# Nanobody recognition of a Perkinsus olseni dehydratase

The target was the very-long-chain (3R)-3-hydroxyacyl-CoA dehydratase of Perkinsus olseni, or possibly one domain of it. The site combined two stretches of its chain, each contributing both helix and loop residues, and the binder was a nanobody (VHH) of 114 residues.

Target sequence: MALRVSKATQSRWSTSRQMAKPIVRYYLTLYNTVQGLGWAYILHTTLGSPLFTVSPKVLTAMYLFQGLAVLEVLNAAAGIVRSNLLTTIVQVFFRDQVLYLLYRCHSTGIESHGLLPMALAWSLAETIRYPYLALHMSRRAPPALTWLRYSSFLVLYPLGVYGEMRVIYDVLPVVERDHILSVAMPNAFNFSFNYAAFLKFLLFSYPLGLLLQYKHMLRQRARHLGTPTRRH

Starting nanobody: QVQLVESGGGLVQAEGSLRLSCLVSGDIDDYYYIGWYRQAPGKQREFVARIDMFGRPSYADSVRGRFTISKDNSKKTLYLQMGSLQPEDTAVYYCRLYQYRGYWGQGTQVTVSS

Folding the sequences together gives this model.
């Protein structure tokens, strides 16, 4: 009985190592490279934009490359990357929610002041992260890139949170007025949901979310920067 | 710089039709939205119609079903087809484009007589 479980565990470990084959590694490298190039384009174009706004081309590219980030949820769910599925879902959902709100509310003439800080924070962070991930799989990530990967959040996460909160704040009157994603009774399932109230709760909760993300990344920073192994 | 020049305003009888044009000196496809606003005497400027960056039109409730917004990218022109005009539609109509900042045209007078 114990030998059988042990052999099954060893077999599953061997199968997992085989499923991390070159084709999966090529897919992940390609994905991370494409994302890195896309976010570098976003960053470059954002830096050339007039102050306090971004080009519509920047926002269009953000829809594309952040939309592709749903694949990271699928990759975590399929077990081909070592990342927490719940954390990945939450991170992708919050960014996608902000972009969806912009998509839904643009036709009302919204001119959000959060777009520039958000575009800068997201694009700079992702221009660091995606090349790091692409090179890290081949153990070719330079020390400077590793330092940037685990240090840039100190500035970029507060900036990104400010941009995201500002966008949500700017669209909130439209969400309330137009009942966006809200469900009123009566309906077939006899429930109601006020999305505007949910967004207000999110705005109140954003500092806690930032704090939790900061603690997580400080731990990762200590692990990757503060702990050279005895190997070299 | 973007410049907007409105034309096509004038005097029209109630229940009549009118088409406003807005010539855009810049890239008519690189915008968050482009549209029409109007200002009646003694009132604040109000939204009439817009096309967003995804090509989706939106209309104020007061003009929905009567007005149609469109653009012709080859002519760099935004249009507002106004039908079933009423005296309440009398106003100065402004073209607005939001790209990096908001740009306004000079306005064109529309007067609807009864």
């Amino acid at each position: 009985m114990a030998l059988r479980v042990s052999k099954a565990t060893q077999s599953r470990w061997s199968t997992s190592r085989q499923m991390a084959k070159p084709i999966v590694r090529y897919y992940l490298t390609l994905y991370n490279t494409v994302q890195g190039l896309g976010w570098a384009y976003i960053l470059h174009t954002t830096l050339g934009s007039p102050l306090f706004t971004v080009s519509p081309k920047v926002l269009t590219a953000m829809y594309l490359f952040q939309g592709l980030a749903v694949l990271e949820v699928l990759n975590a769910a399929a077990g081909i990357v070592r990342s927490n599925l719940l954390t990945t879902i939450v991170q992708v959902f919050f960014r996608d929610q902000v972009l969806y709100l912009l998509y839904r509310c643009h036709s009302t003439g919204i001119e959000s002041h959060g777009l520039l800080p958000m575009a800068l924070a997201w694009s700079l962070a992702e221009t660091i992260r995606y090349p790091y991930l692409a090179l890290h799989m081949s153990r070719r990530a330079p020390p400077a890139l590793t330092w940037l990967r685990y240090s840039s959040f100190l500035v970029l996460y507060p900036l990104g949170v400010y941009g995201e909160m500002r966008v949500i704040y700017d669209v909130l009157p439209v969400v309330e007025r137009d009942h966006i994603l809200s469900v009123a009774m009566p309906n077939a399932f006899n429930f109601s949901f006020n999305y505007a109230a949910f967004l207000k709760f999110l705005l109140f909760s954003y500092p806690l979310g930032l704090l939790l993300q900061y603690k997580h990344m400080l731990r990762q920073r200590a692990r990757h920067l503060g702990t050279p192994t005895r190997r070299h | 710089q973007v410049q907007l020049v409105e034309s096509g305003g004038g005097l029209v009888q109630a229940e009549g039709s009118l088409r406003l044009s807005c010539l855009v000196s810049g890239d008519i496809d690189d915008y968050y939205y482009i549209g029409w606003y109007r200002q009646a005497p003694g009132k604040q400027r109000e939204f009439v119609a817009r096309i967003d960056m995804f090509g989706r039109p939106s209309y104020a409730d007061s003009v929905r079903g009567r007005f149609t917004i469109s653009k012709d990218n080859s002519k760099k022109t935004l249009y507002l087809q106004m039908g079933s005009l009423q005296p309440e539609d009398t106003a100065v109509y402004y073209c607005r484009l939001y790209q990096y900042r908001g740009y306004w045209g000079q306005g064109t007078q529309v007067t609807v007589s009864s």

Every structure and binding outcome here was a computational prediction, not a measurement. Each candidate was made from the baseline, the best design up to that point, and compared with it. Numbering runs sequentially along each chain and follows no antibody scheme.

## 1. D30V/Y31N

The paired CDR1 substitutions D30V/Y31N scored below the starting design and were dropped. Binder Asp30 had rested against target Pro56 and Lys57, whereas valine kept no stable contact. Asn31 took over those neighbors, and binder Asp29 formed a salt bridge with target Lys57. However, the nanobody shifted, and its Tyr32 lost contact with target Val54 and Pro56, including a hydrogen bond to the valine's backbone. These losses may have outweighed the new ion pair.

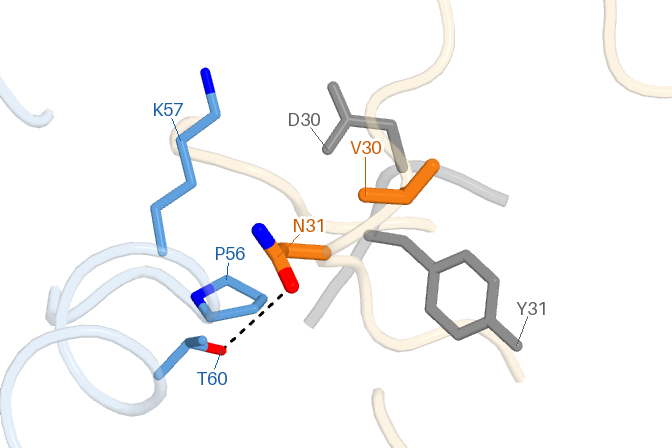
D30V/Y31N near target Pro56, Lys57 and Thr60, with the old binder laid onto the new pose, old side chains in gray, new ones in orange and target residues in blue. Here and below, any dashes link polar atoms that lie close in one sampled model; the text goes by what most predictions agree on, which may be fewer bonds.

## 2. Y33F/D52T

Combining Y33F in CDR1 with D52T in CDR2 gave a predicted gain, and both entered the baseline. Binder Tyr33 had touched target Gly109; phenylalanine, the same ring without its hydroxyl, reached target His106 as well. Thr52 lay against target Ser107 as aspartate had, but without the charge. Binder Tyr98 also gained contact with target His106, while binder Met53 lost it. Closer ring packing or easier burial of a neutral side chain could explain the gain, but neither substitution was tested alone.

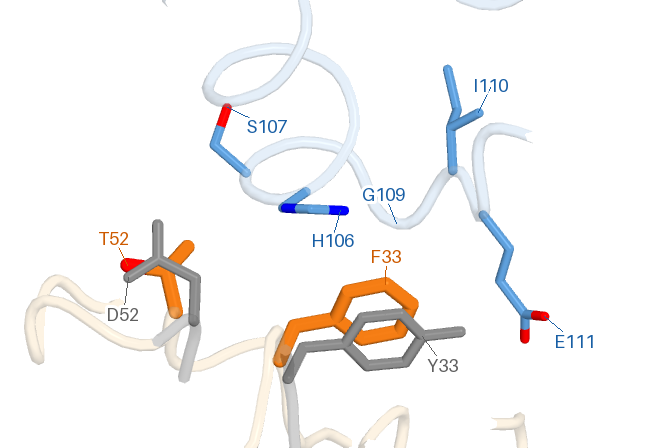
Y33F/D52T beside target His106, Ser107 and Gly109.

## 3. F33Y/Y98K

The calculation disfavored F33Y/Y98K, leaving the baseline unchanged. The restored tyrosine in CDR1 had no lasting contact where phenylalanine had met target His106 and Gly109. In CDR3, Lys98 stayed beside target Glu111 but gave up Tyr98's contact with the histidine. Although lysine complements glutamate in charge, no new salt bridge appeared, and the existing one from binder Arg96 was lost.

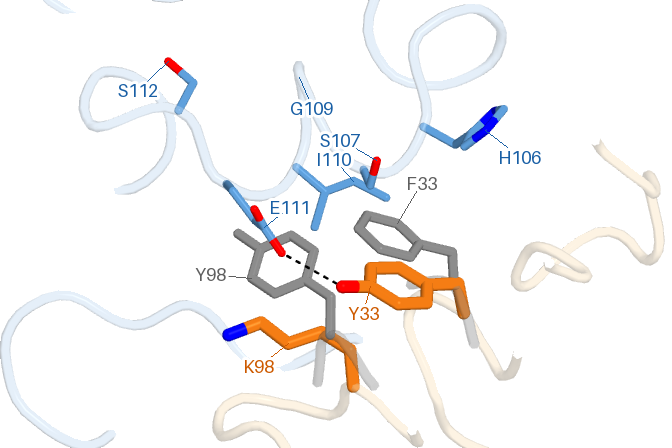
F33Y/Y98K with target His106, Gly109 and Glu111.

## 4. F33L

On its own, F33L produced a large predicted loss and was discarded. The nanobody could no longer be placed reliably on the target, so the leucine's contacts were unknown. Leucine is hydrophobic but branched, which suggested that the surface at target His106 and Gly109 called for the size and flatness of a ring.

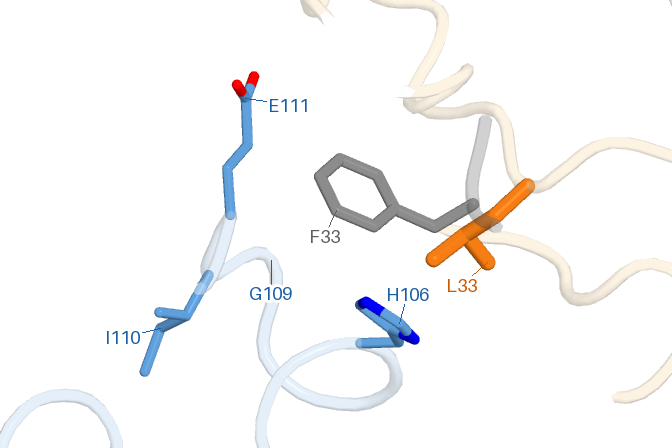
F33L laid onto the earlier design's pose, near target His106, Gly109 and Ile110.

## 5. F33V/F54M

The F33V/F54M candidate scored far below the baseline, and both phenylalanines stayed. It removed the CDR1 ring beside target His106 and Gly109 together with the CDR2 ring against target Tyr63 and Tyr103, two helix residues. No dependable binding mode emerged. Lost aromatic packing was a plausible cause, though the share of each position could not be separated.

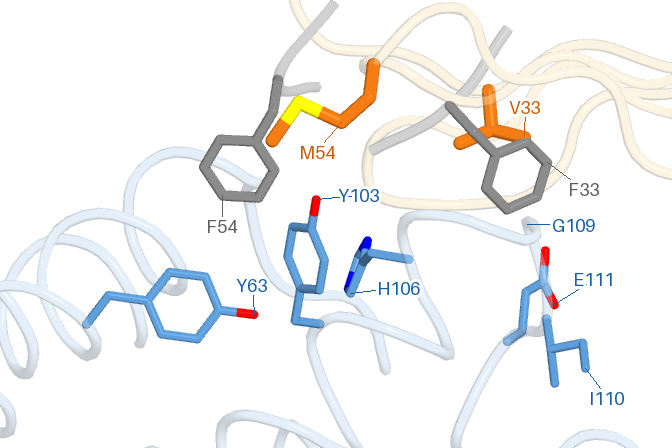
F33V/F54M among target Tyr63, Tyr103, His106 and Gly109.

## 6. Y32F

Y32F, in CDR1, was favored by the calculation and joined the baseline. The tyrosine had hydrogen-bonded to the backbone of target Val54 and Ser55 while lying among target Pro56, Leu59, His106 and Leu115. Phenylalanine gave up those bonds yet touched all of these residues, and binder Tyr100 gained contact with target Ser55. This largely nonpolar patch apparently suited a plain ring. A buried hydroxyl must shed its water, and its hydrogen bonds do not always repay that cost.

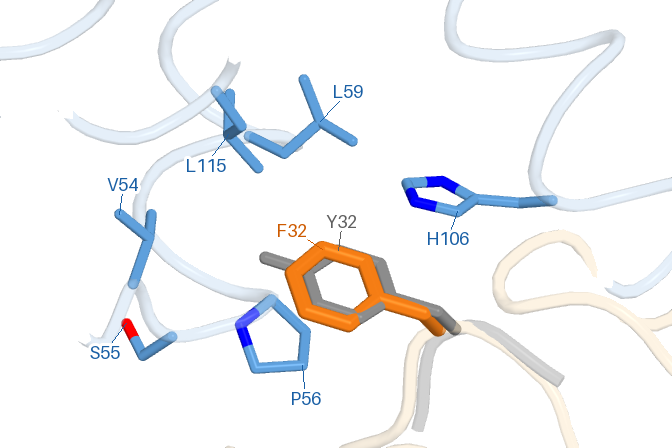
Y32F among target Val54, Ser55, Pro56, Leu59, His106 and Leu115.

## 7. F32K

A large predicted loss followed F32K, so Phe32 was retained. The ring had fitted among target Val54, Pro56, Leu59, Leu115 and their neighbors; with lysine, the placement of the nanobody became uncertain. A flexible, charged side chain was probably a poor match for those hydrophobic surroundings.

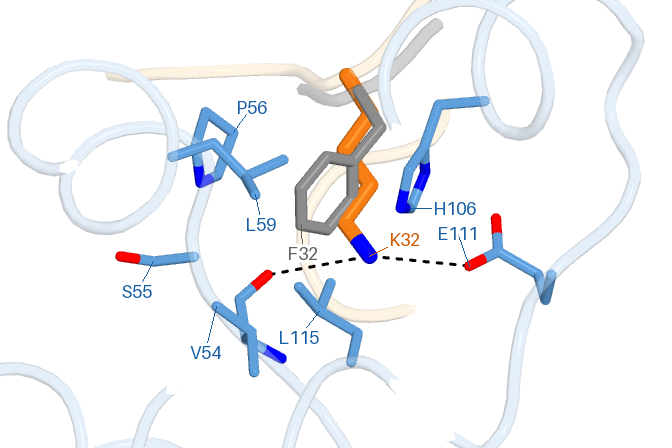
F32K with target Val54, Pro56, Leu59, Glu111 and Leu115.

## 8. D30L

The CDR1 substitution D30L was strongly disfavored by the calculation and was not kept. Aspartate had lain against target Pro56 and Lys57, while the leucine variant yielded no trustworthy complex. A negative charge near the lysine may have helped, although the two had formed no modelled salt bridge.

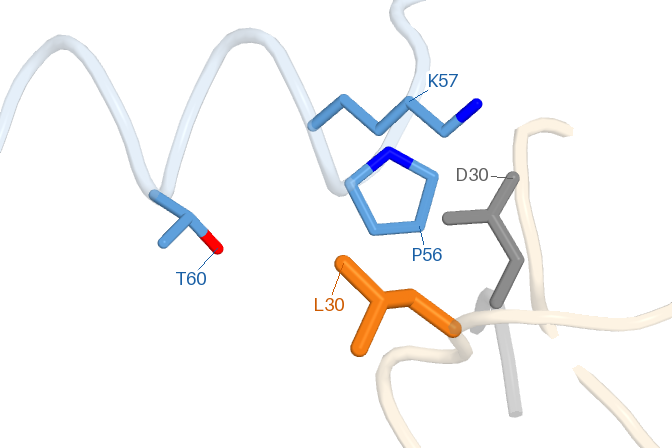
D30L near target Pro56, Lys57 and Thr60.

## 9. D30I

With D30I, the design scored far below the baseline, and Asp30 remained. The variant's orientation was too uncertain to show whether contact with target Pro56 and Lys57 survived. Valine, leucine and isoleucine here had each accompanied a predicted loss, consistent with a preference for a small polar or acidic residue.

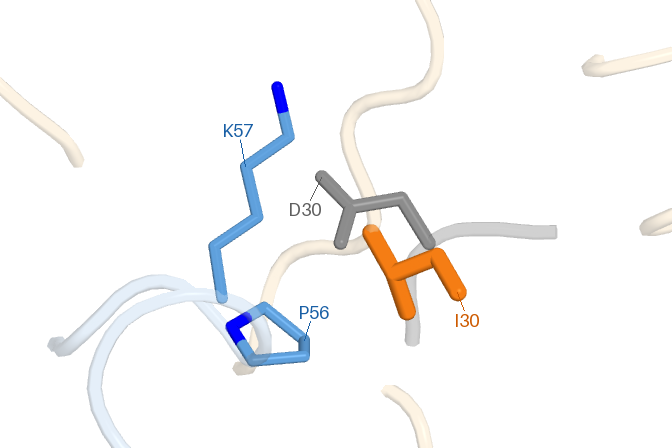
D30I beside target Pro56 and Lys57.

## 10. Q99I/Y100I

In CDR3, Q99I/Y100I brought a large predicted loss and was set aside. Binder Gln99 had only grazed target Val54 and Pro56, whereas binder Tyr100 had spread across the target loop at Pro50, Thr53 and Ser55. The new contacts could not be established. Removal of the broad ring seemed the likelier cause, but the pair did not isolate it.

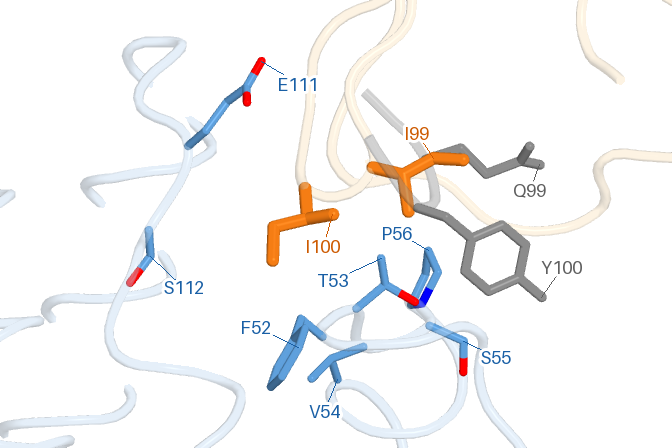
Q99I/Y100I laid onto the earlier design's pose, near target Thr53, Val54, Ser55 and Pro56.

## 11. F33M

The calculation strongly disfavored F33M, and the baseline stood. Flexible methionine can adapt to many nonpolar surfaces, yet putting it in place of the ring beside target His106 and Gly109 left no well-defined complex. Of the residues tried at binder position 33, only phenylalanine and tyrosine supported one, pointing to a need for aromatic shape.

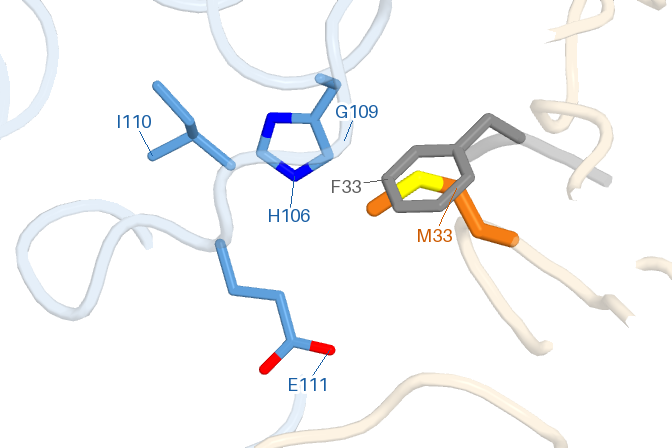
F33M next to target His106, Gly109, Ile110 and Glu111.

## 12. T52S

T52S scored about level with the baseline, which kept its threonine. Serine preserved this CDR2 position's contact with target Ser107, so the methyl group appeared dispensable. Elsewhere, binder Phe54 exchanged target Tyr103 for Thr60, and binder Arg96 lost a hydrogen bond to the backbone of target Gly109, with little net effect.

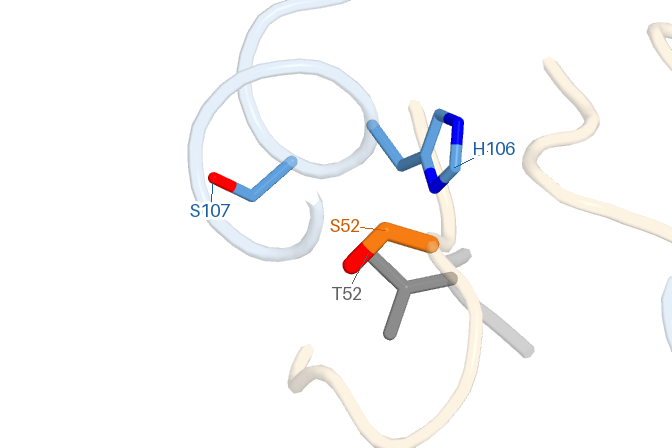
T52S beside target His106 and Ser107.

## 13. Y31L/Y98L

The double substitution Y31L/Y98L scored far below the baseline and was dropped. Binder Tyr31 had scarcely reached target Pro56, but binder Tyr98 had lain against target His106 and Glu111. That difference hinted at Y98L as the more costly change, an inference left open because the two came together and gave no reliable structure.

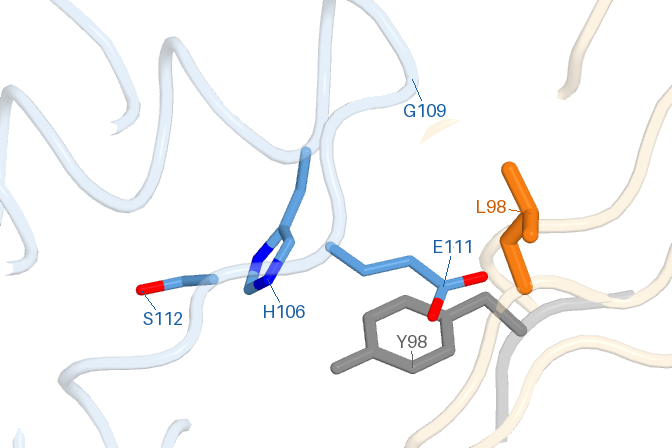
Y98L laid onto the earlier design's pose, near target His106, Gly109 and Glu111.

## 14. R50N

R50N, in CDR2, scored above the baseline and was carried forward. Arginine had stretched along target Ser107, Thr108 and Gly109, hydrogen-bonding to the serine's backbone. The shorter, neutral asparagine bonded to the backbone of both target His106 and Ser107.

The nanobody's framework also came into contact: its Tyr37 hydrogen-bonded to the backbone of target Gly109, and its Phe47 met target Thr108. Binder Phe33 reached target Ile110, although binder Tyr98 parted from target His106. Removing the bulky arginine may have let this helix end and loop settle closer to the nanobody.

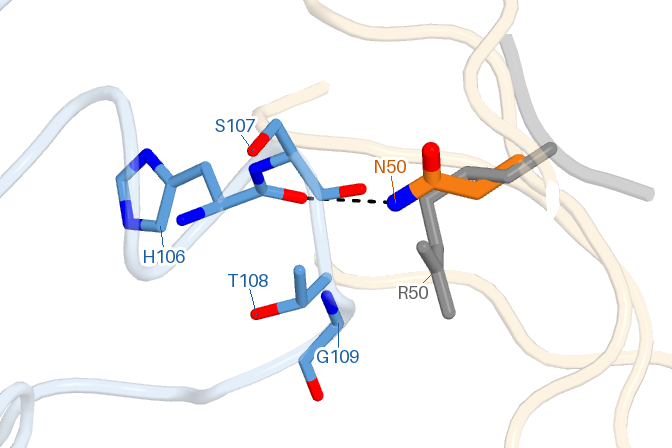
R50N alongside target His106, Ser107, Thr108 and Gly109.

## 15. Y98R

Y98R led to a large predicted loss, and Tyr98 was kept. The tyrosine had rested against target Glu111. Arginine might in principle have paired with that glutamate, but no credible binding geometry resulted. Binder Arg96 already supplied a salt bridge there, and the losses accompanying lysine, leucine and arginine at position 98 suggested that the tyrosine ring mattered more than added charge.

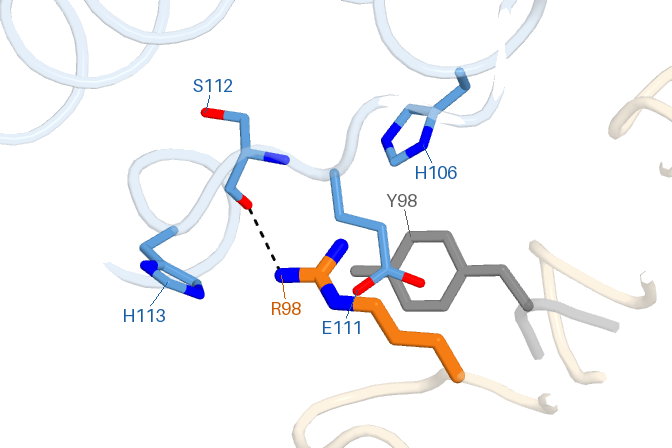
Y98R near target His106, Glu111, Ser112 and His113.

## The resulting design and the preferences of the site

The best design was candidate 14, which carried Y32F/Y33F/R50N/D52T. It scored far above the starting nanobody, and its interface was predicted with confidence.

Final nanobody: QVQLVESGGGLVQAEGSLRLSCLVSGDIDDYFFIGWYRQAPGKQREFVANITMFGRPSYADSVRGRFTISKDNSKKTLYLQMGSLQPEDTAVYYCRLYQYRGYWGQGTQVTVSS

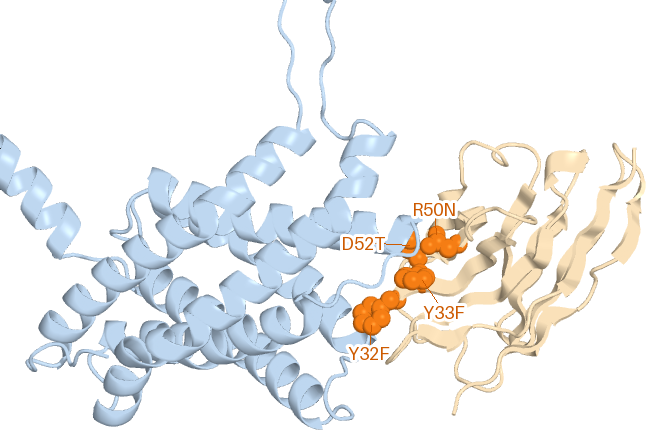
The whole final complex, with the target in pale blue, the binder in pale orange and the side chains that differ from the start as orange spheres.

The predictions favored an aromatic center in CDR1, with binder Phe32 among target Val54, Pro56, Leu59 and Leu115, and binder Phe33 against target His106 and the loop from Gly109 to Glu111. Further rings lay around it: binder Tyr98 beside target Glu111, binder Phe54 against target Tyr63 and Tyr103, and binder Tyr100 over the loop containing target Pro50. The evidence for the last two came only from paired substitutions.

Among the binder's polar positions, the calculation favored a compact amide at 50 to bond with the target backbone, and aspartate at 30 near target Pro56. It accepted threonine or serine at 52, while binder Arg96 paired with target Glu111. It disfavored nonaromatic replacements for the contacting rings, aliphatic side chains at position 30, and positive charge at 32 or 98.